The target is a plasmid stabilization system protein from an unclassified member of the Parcubacteria group.

Target sequence: MAKWTIILSPLAIGHFNDLQPKQRQIIAHAIDRMHDNPFIGDVKALQGKEWKGRYRKRVGRFRIIFIPYQKILHIKISAIVMRSEQTYW

Starting binder sequence: DEETKRIIKVLDFAENQLYTLVDILDEDDGGSGKNAVALKTVLDTAQSIDTAVDRLEEYLKRQQQ

Predicted structure:
């Protein structure tokens, strides 16, 4: 099976480190599964073009924004963000 | 309905453009913090669009039931 190398941007590292412990475990598990296949689950291509571009993976109230580089089997995680209404429910 | 699907496509494109700007600002920032306010502003806007898309997609799903 192909394994993807996951790289977090400086911004995404900050987002990950700011997560509450329980949420950090959930997001870390989701990222760990991306090593095997980043496109499984609630994943949508945001860019309208082909095999290349930006994707959004939904994990609960969080979104993992990532860019695949298929040529070298790398995934760059650009941001780990929460829906704007998280604080209310 | 086709209008809602069209709206979603436009919002997805806008969301992608905002995250592209995030990548540019993050790289230009270089860890200095000089773009912190702009980054937060752009990220918050992208999150609002994402929420709107979620609501529209739920609406379409219920319409097809």
């Amino acid at each position: 099976m192909a394994k993807w190398t996951i790289i977090l941007s400086p911004l995404a590292i900050g987002h990950f480190n700011d997560l509450q412990p329980k949420q950090r475990q959930i997001i870390a598990h989701a990222i760990d599964r991306m090593h095997d296949n980043p496109f499984i689950g609630d994943v949508k291509a945001l860019q309208g073009k082909e095999w290349k571009g930006r994707y959004r993976k939904r994990v609960g109230r969080f979104r993992i924004i990532f860019i695949p580089y298929q040529k070298i089997l790398h995934i760059k995680i650009s941001a780990i963000v929460m829906r704007s209404e998280q604080t209310y429910w | 309905d086709e209008e809602t699907k069209r709206i979603i496509k436009v919002l997805d494109f806008a969301e992608n453009q905002l995250y592209t700007l995030v990548d540019i600002l993050d790289e230009d920032d270089g860890g200095s913090g000089k773009n912190a306010v702009a980054l937060k502003t752009v990220l918050d806007t992208a999150q609002s669009i994402d929420t709107a898309v979620d609501r529209l997609e739920e609406y379409l799903k219920r319409q097809q039931q």

Every structure and every effect on binding described here is computed, not measured.

Is Asp54Tyr harmful or helpful? Harmful, by prediction. Asp54, in the binder's second helix, forms salt bridges with target Arg63 and Arg83. The variant cannot be placed reliably, but a neutral ring presumably serves those arginines less well than a carboxylate. The starting sequence remains the working design.

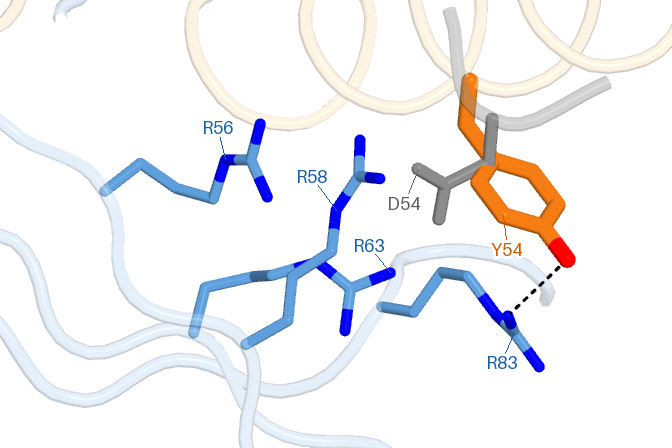
Asp54Tyr, with the old side chain gray, the new one orange, and target Arg56, Arg58, Arg63 and Arg83 blue. The close-ups each come from a single predicted structure, whose polar contacts are dashed; the text goes by what most predictions agree on, which may be fewer bonds.

Is the Asn16Arg + Glu57Gln variant likely to gain or lose affinity? It is predicted to lose a great deal and is dropped. Binder Asn16, in the first helix, touches target Leu46 and Gln47 and hydrogen-bonds to Arg54, while binder Glu57 pairs with target Lys44. No dependable structure emerges, though adding a positive charge and removing a negative one could both hurt on this basic surface.

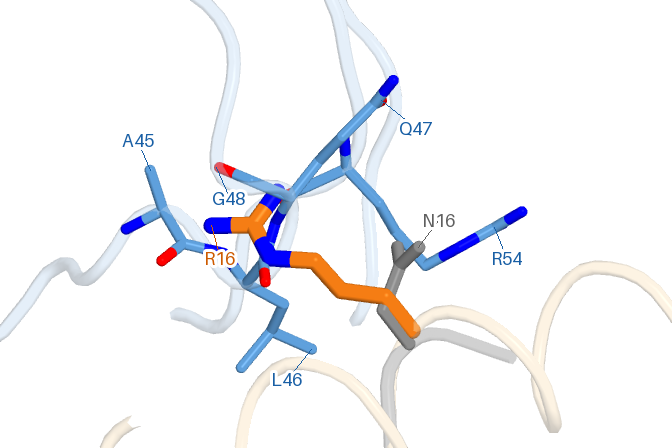
Asn16Arg, overlaid on the earlier pose, with target Leu46, Gln47 and Arg54.

What does Gln47Asp + Ser48Thr do to the interaction? It tightens it in the model, and both mutations join the working design. Binder Gln47 lies against target Val81 and hydrogen-bonds to the Met82 backbone; aspartate instead makes a salt bridge with target Arg63. Binder residue 48 has no lasting target contact in either form, so the new charge pair is the likelier cause, although this step does not isolate it.

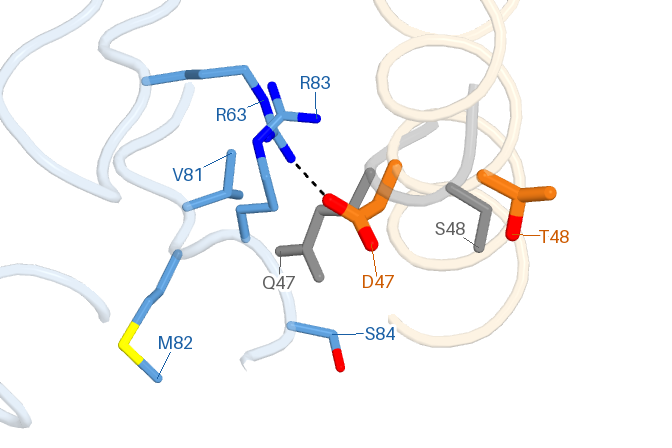
Gln47Asp + Ser48Thr with target Arg63, Val81, Met82 and Ser84.

Could Tyr19Val + Arg55Leu boost affinity? No, predicted binding falls sharply, and the pair is set aside. Binder Tyr19 rests against target Leu46, Arg54 and Ile65, whereas binder Arg55 only grazes target Thr87 and Tyr88. The variant's placement is uncertain. Valine may be too short to replace the ring, but either mutation could contribute.

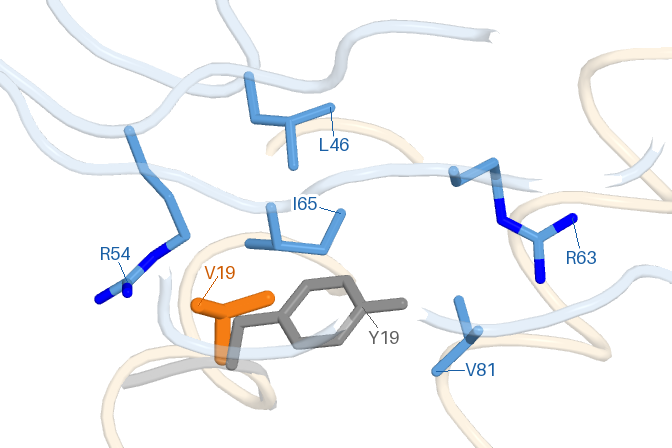
Tyr19Val, overlaid on the earlier pose, with target Leu46, Arg54 and Ile65.

Would Tyr19Trp be a step backward? Yes, modelled binding worsens greatly, so tyrosine stays. With tryptophan, the binder finds no convincing position. The patch formed by target Leu46, Arg54 and Ile65 seems to suit tyrosine's particular size and shape, with neither a larger ring nor, apparently, a small branched group substituting.

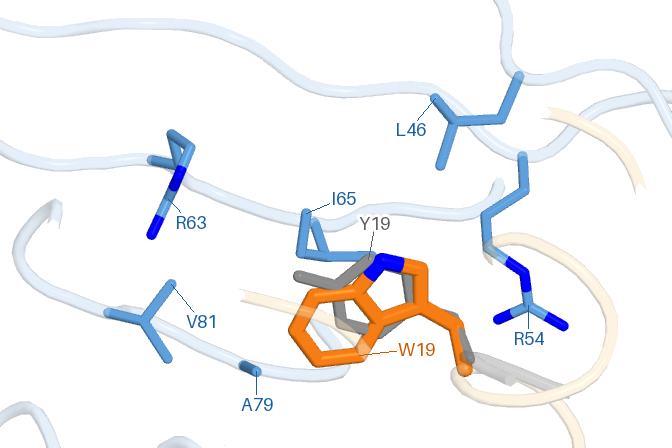
Tyr19Trp with target Leu46, Arg54, Ile65 and Val81.

Is Asp50Ala harmful or helpful? Helpful, according to the prediction, and the working design takes it up. Binder Asp50, in the second helix, forms salt bridges with target Arg56, Arg63 and Arg83; alanine simply nestles against the first two. Elsewhere, binder Glu15 gains a bridge to target Arg56, while binder Asp54 loses one to target Arg58. Binder Asn16 shifts its hydrogen bond to the backbone of target Arg54, and binder Leu43 moves from target Leu11 to Val81. A small neutral group may let the helices settle better while avoiding the cost of burying a charge.

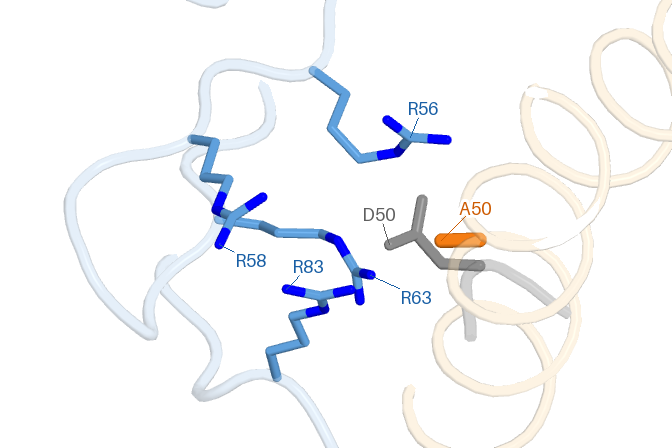
Asp50Ala with target Arg56, Arg58, Arg63 and Arg83.

Should Asn16Trp + Thr20Tyr gain or lose affinity? It is expected to lose heavily and is not kept. Tryptophan retains asparagine's contact with target Leu46 and Gln47 and spreads over Gly48, Lys52 and Arg54, but trades hydrogen bonds to Gln47 and the Arg54 backbone for one to the Lys52 backbone. Tyrosine leans on target Arg54, where threonine offered a hydrogen bond. Binder Asp12 and Tyr19 lose touch with target Leu46 and Arg54 respectively, suggesting that the added bulk displaces useful neighbours.

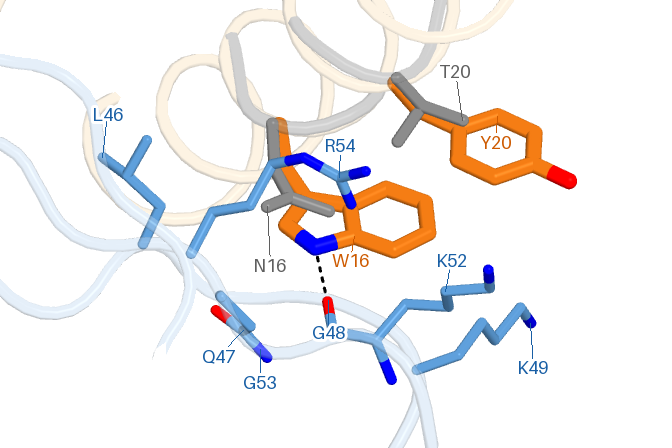
Asn16Trp + Thr20Tyr with target Leu46, Gln47, Gly48, Lys52 and Arg54.

What does Glu57Ala do to the interaction? It loosens it severely in the model, so glutamate is retained. Alanine cannot reproduce the salt bridge from this late position in the second helix to target Lys44. The variant has no trustworthy structure, but as a lone mutation it suggests that this charge pair is an anchor.

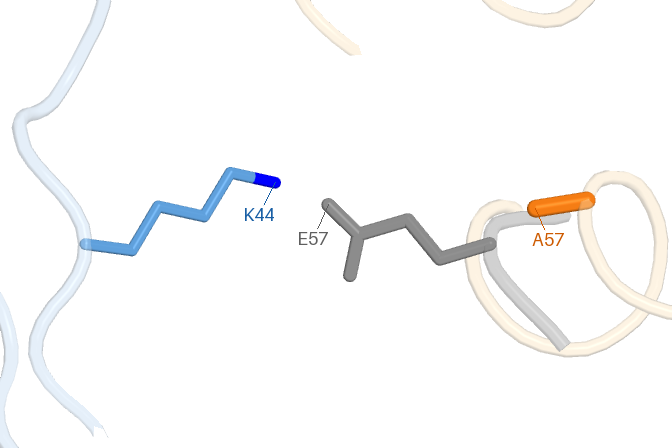
Glu57Ala with target Lys44.

Could Asp12Lys + Glu15Asp strengthen binding? No, computed binding drops steeply, and neither is adopted. Both original first-helix residues touch target Leu46, with Asp12 bridging to target Lys44 and Glu15 to target Arg56. The new contacts are unresolved. Lysine may repel Lys44, and the shorter aspartate may fail to reach Arg56.

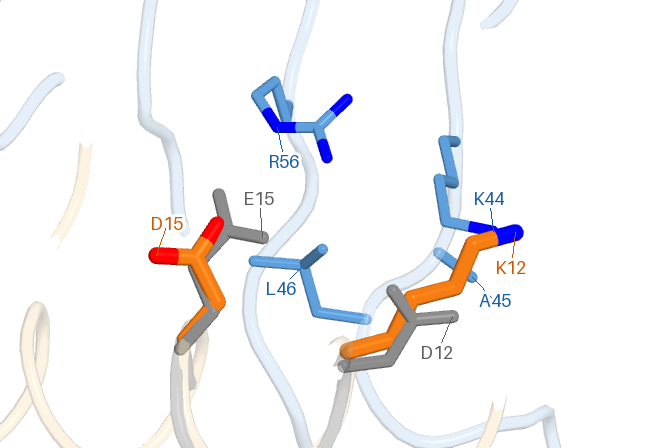
Asp12Lys + Glu15Asp, overlaid on the earlier pose, with target Lys44, Leu46 and Arg56.

Would Asp47Leu set the binder back? Yes, predicted binding worsens, and aspartate stays. Leucine meets target Val81 but gives up the Arg63 salt bridge and the hydrogen bond to the Ser84 backbone. The second helix gains contacts with target Ala79 and Arg56, while binder Asp12 leaves target Leu46 and binder Asn16 loses its bond to the target Arg54 backbone. Polar pairing appears more valuable at binder position 47 than hydrophobic contact.

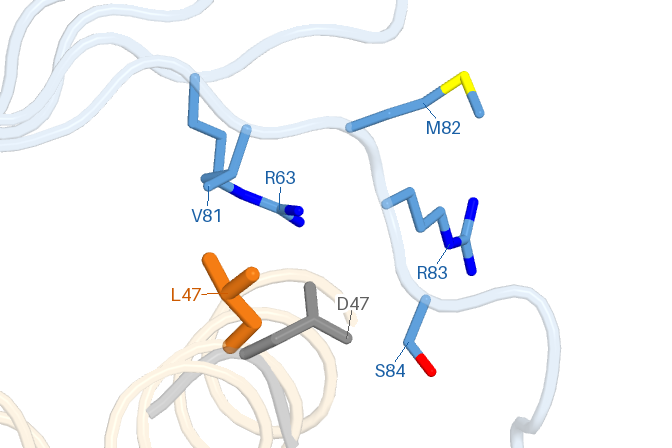
Asp47Leu with target Arg63, Val81 and Ser84.

Is Asn16Tyr + Asp23Leu harmful or helpful? Very harmful, by prediction, so the working design is unchanged. Binder Asn16 hydrogen-bonds to target Gln47 and the Arg54 backbone, and binder Asp23 pairs with target Arg54 and hydrogen-bonds to Ser78. The variant cannot be positioned with confidence, but the two mutations plausibly dismantle this polar network.

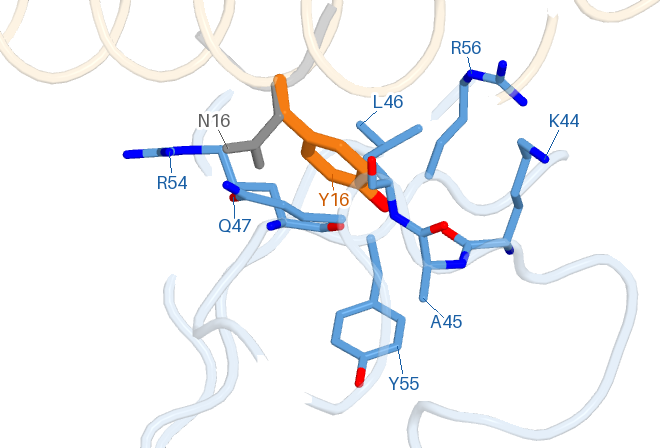
Asn16Tyr, overlaid on the earlier pose, with target Leu46, Gln47 and Arg54.

Is Asp47Met + Ala50Gly likely to gain or lose affinity? A large loss is predicted, and the pair is discarded. Methionine touches target Val81 in place of aspartate's links to Arg63 and Ser84. Glycine hydrogen-bonds through its backbone to target Arg56 but lacks the methyl group that sat against Arg56 and Arg63. New salt bridges from binder Asp54 and Glu57 apparently cannot compensate, and binder Tyr19 and Leu39 slip off target Leu46 and Leu11 respectively.

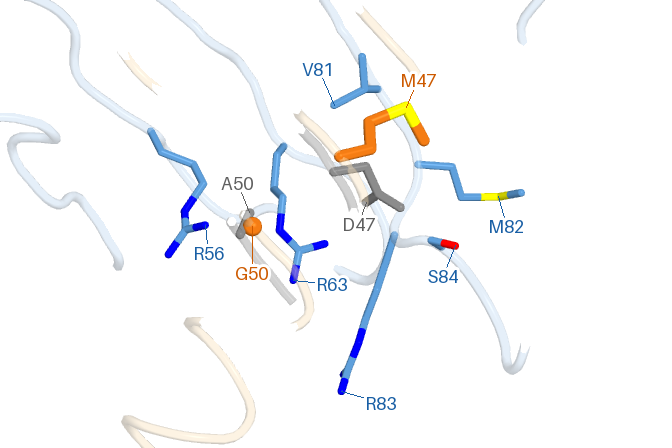
Asp47Met + Ala50Gly with target Arg56, Arg63, Val81 and Ser84.

What does Ala50Ile do to the interaction? It greatly loosens the modelled interaction, so alanine remains. Isoleucine touches the same target residues, Arg56 and Arg63, so its own contacts do not explain the loss. However, binder Asn16 loses its bond to the target Arg54 backbone and binder Leu43 leaves target Val81. Both contacts arrived with alanine, suggesting that a larger side chain undoes that fit.

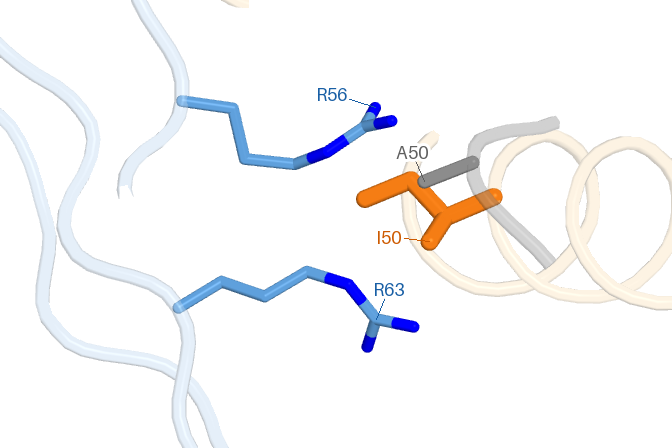
Ala50Ile with target Arg56 and Arg63.

Could Asp12Ser + Thr20Val boost affinity? Yes, predicted binding improves, and both enter the working design. Serine keeps contact with target Leu46 but gives up the bridge to Lys44, against which binder Val53 and Glu57 now pack. Valine, similar in size to threonine, swaps a hydrogen bond to target Arg54 for nonpolar contact with it. Better packing may outweigh the lost polar links, though neither mutation can be credited alone.

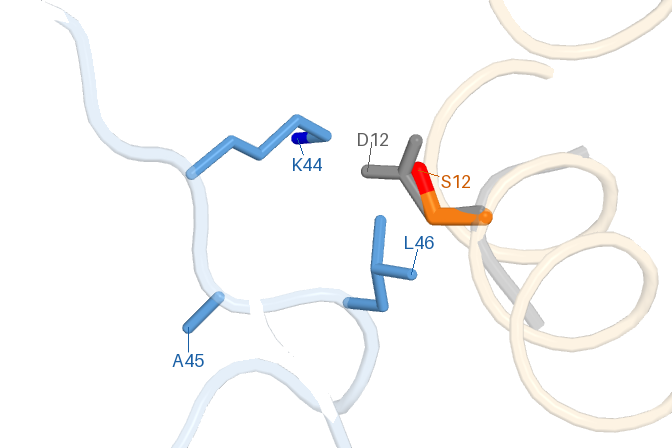
Asp12Ser with target Lys44, Ala45 and Leu46.

Would Ala50Lys + Asp54Glu be a step backward? Yes, computed binding becomes much worse, and neither is kept. Binder Ala50 sits against target Arg56 and Arg63, which binder Asp54 holds through salt bridges. No reliable arrangement is found. Lysine probably brings unwelcome bulk and positive charge, and the longer glutamate may misalign the bridges.

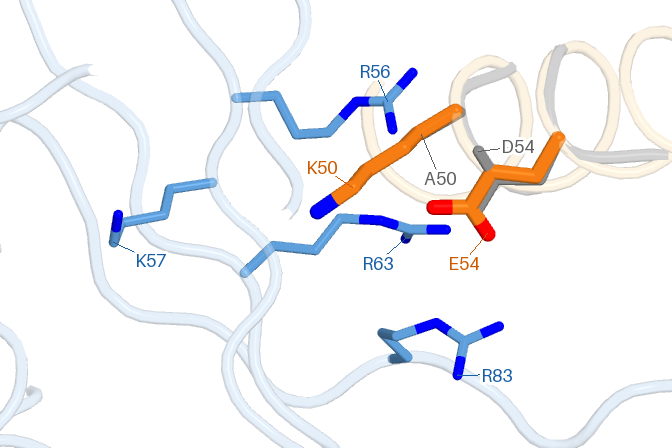
Ala50Lys + Asp54Glu, overlaid on the earlier pose, with target Arg56, Arg63 and Arg83.

Is Leu39Trp + Glu58Leu harmful or helpful? Strongly harmful in the prediction, so both are left out. Binder Leu39 meets target Leu11, while binder Glu58 has no consistent target partner. The variant's contacts are unknown. Tryptophan may overcrowd the leucine pairing, though losing a negative charge could also matter.

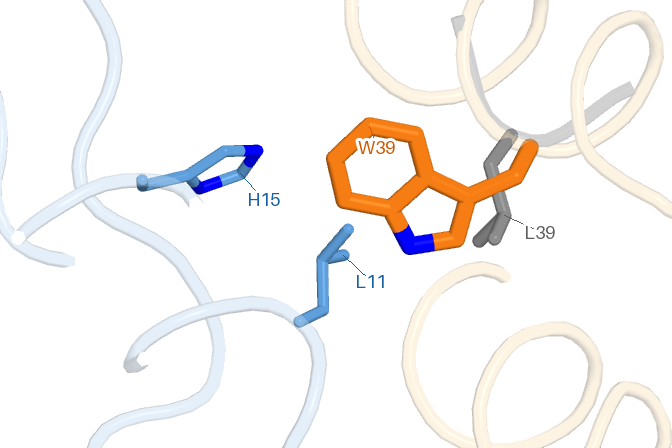
Leu39Trp, overlaid on the earlier pose, with target Leu11 and His15.

The best design carries Asp12Ser + Thr20Val + Gln47Asp + Ser48Thr + Asp50Ala and is predicted to bind far better than the start.

Final binder sequence: DEETKRIIKVLSFAENQLYVLVDILDEDDGGSGKNAVALKTVLDTADTIATAVDRLEEYLKRQQQ

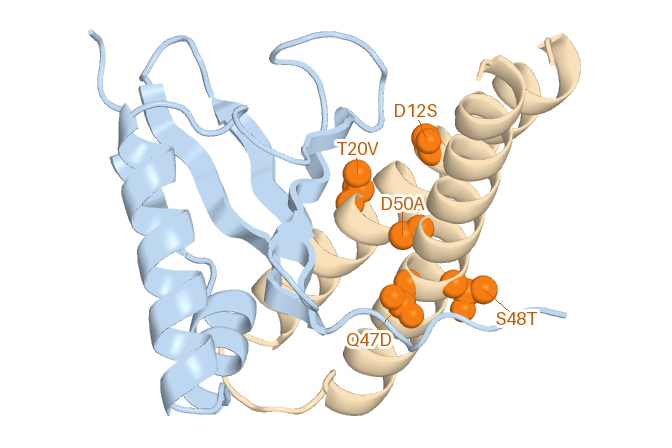
The final complex, with the target pale blue, the binder pale orange, and side chains that differ from the start as orange spheres.

The predictions favor a binder that meets this target's basic surface with well-placed acids: Glu15 for target Arg56, Asp23 for target Arg54, Asp47 for target Arg63, Asp54 for target Arg56 and Arg63, and Glu57 for target Lys44. Single mutations support the last three most directly. Acid is not favored everywhere, since binder position 50 does best with alanine, and serine at 12 works alongside valine at 20.

Around those charges, the models favor binder Tyr19 against target Leu46, Arg54 and Ile65, a compact hydrogen-bonding asparagine at 16, and leucines at 39 and 43 facing target Leu11 and Val81. They disfavor extra bulk at binder positions 19 and 50 and a hydrophobic residue at 47. On the weaker evidence of paired mutations, they also argue against large rings at 16, 20 and 39 and positive charges at 12, 16 and 50.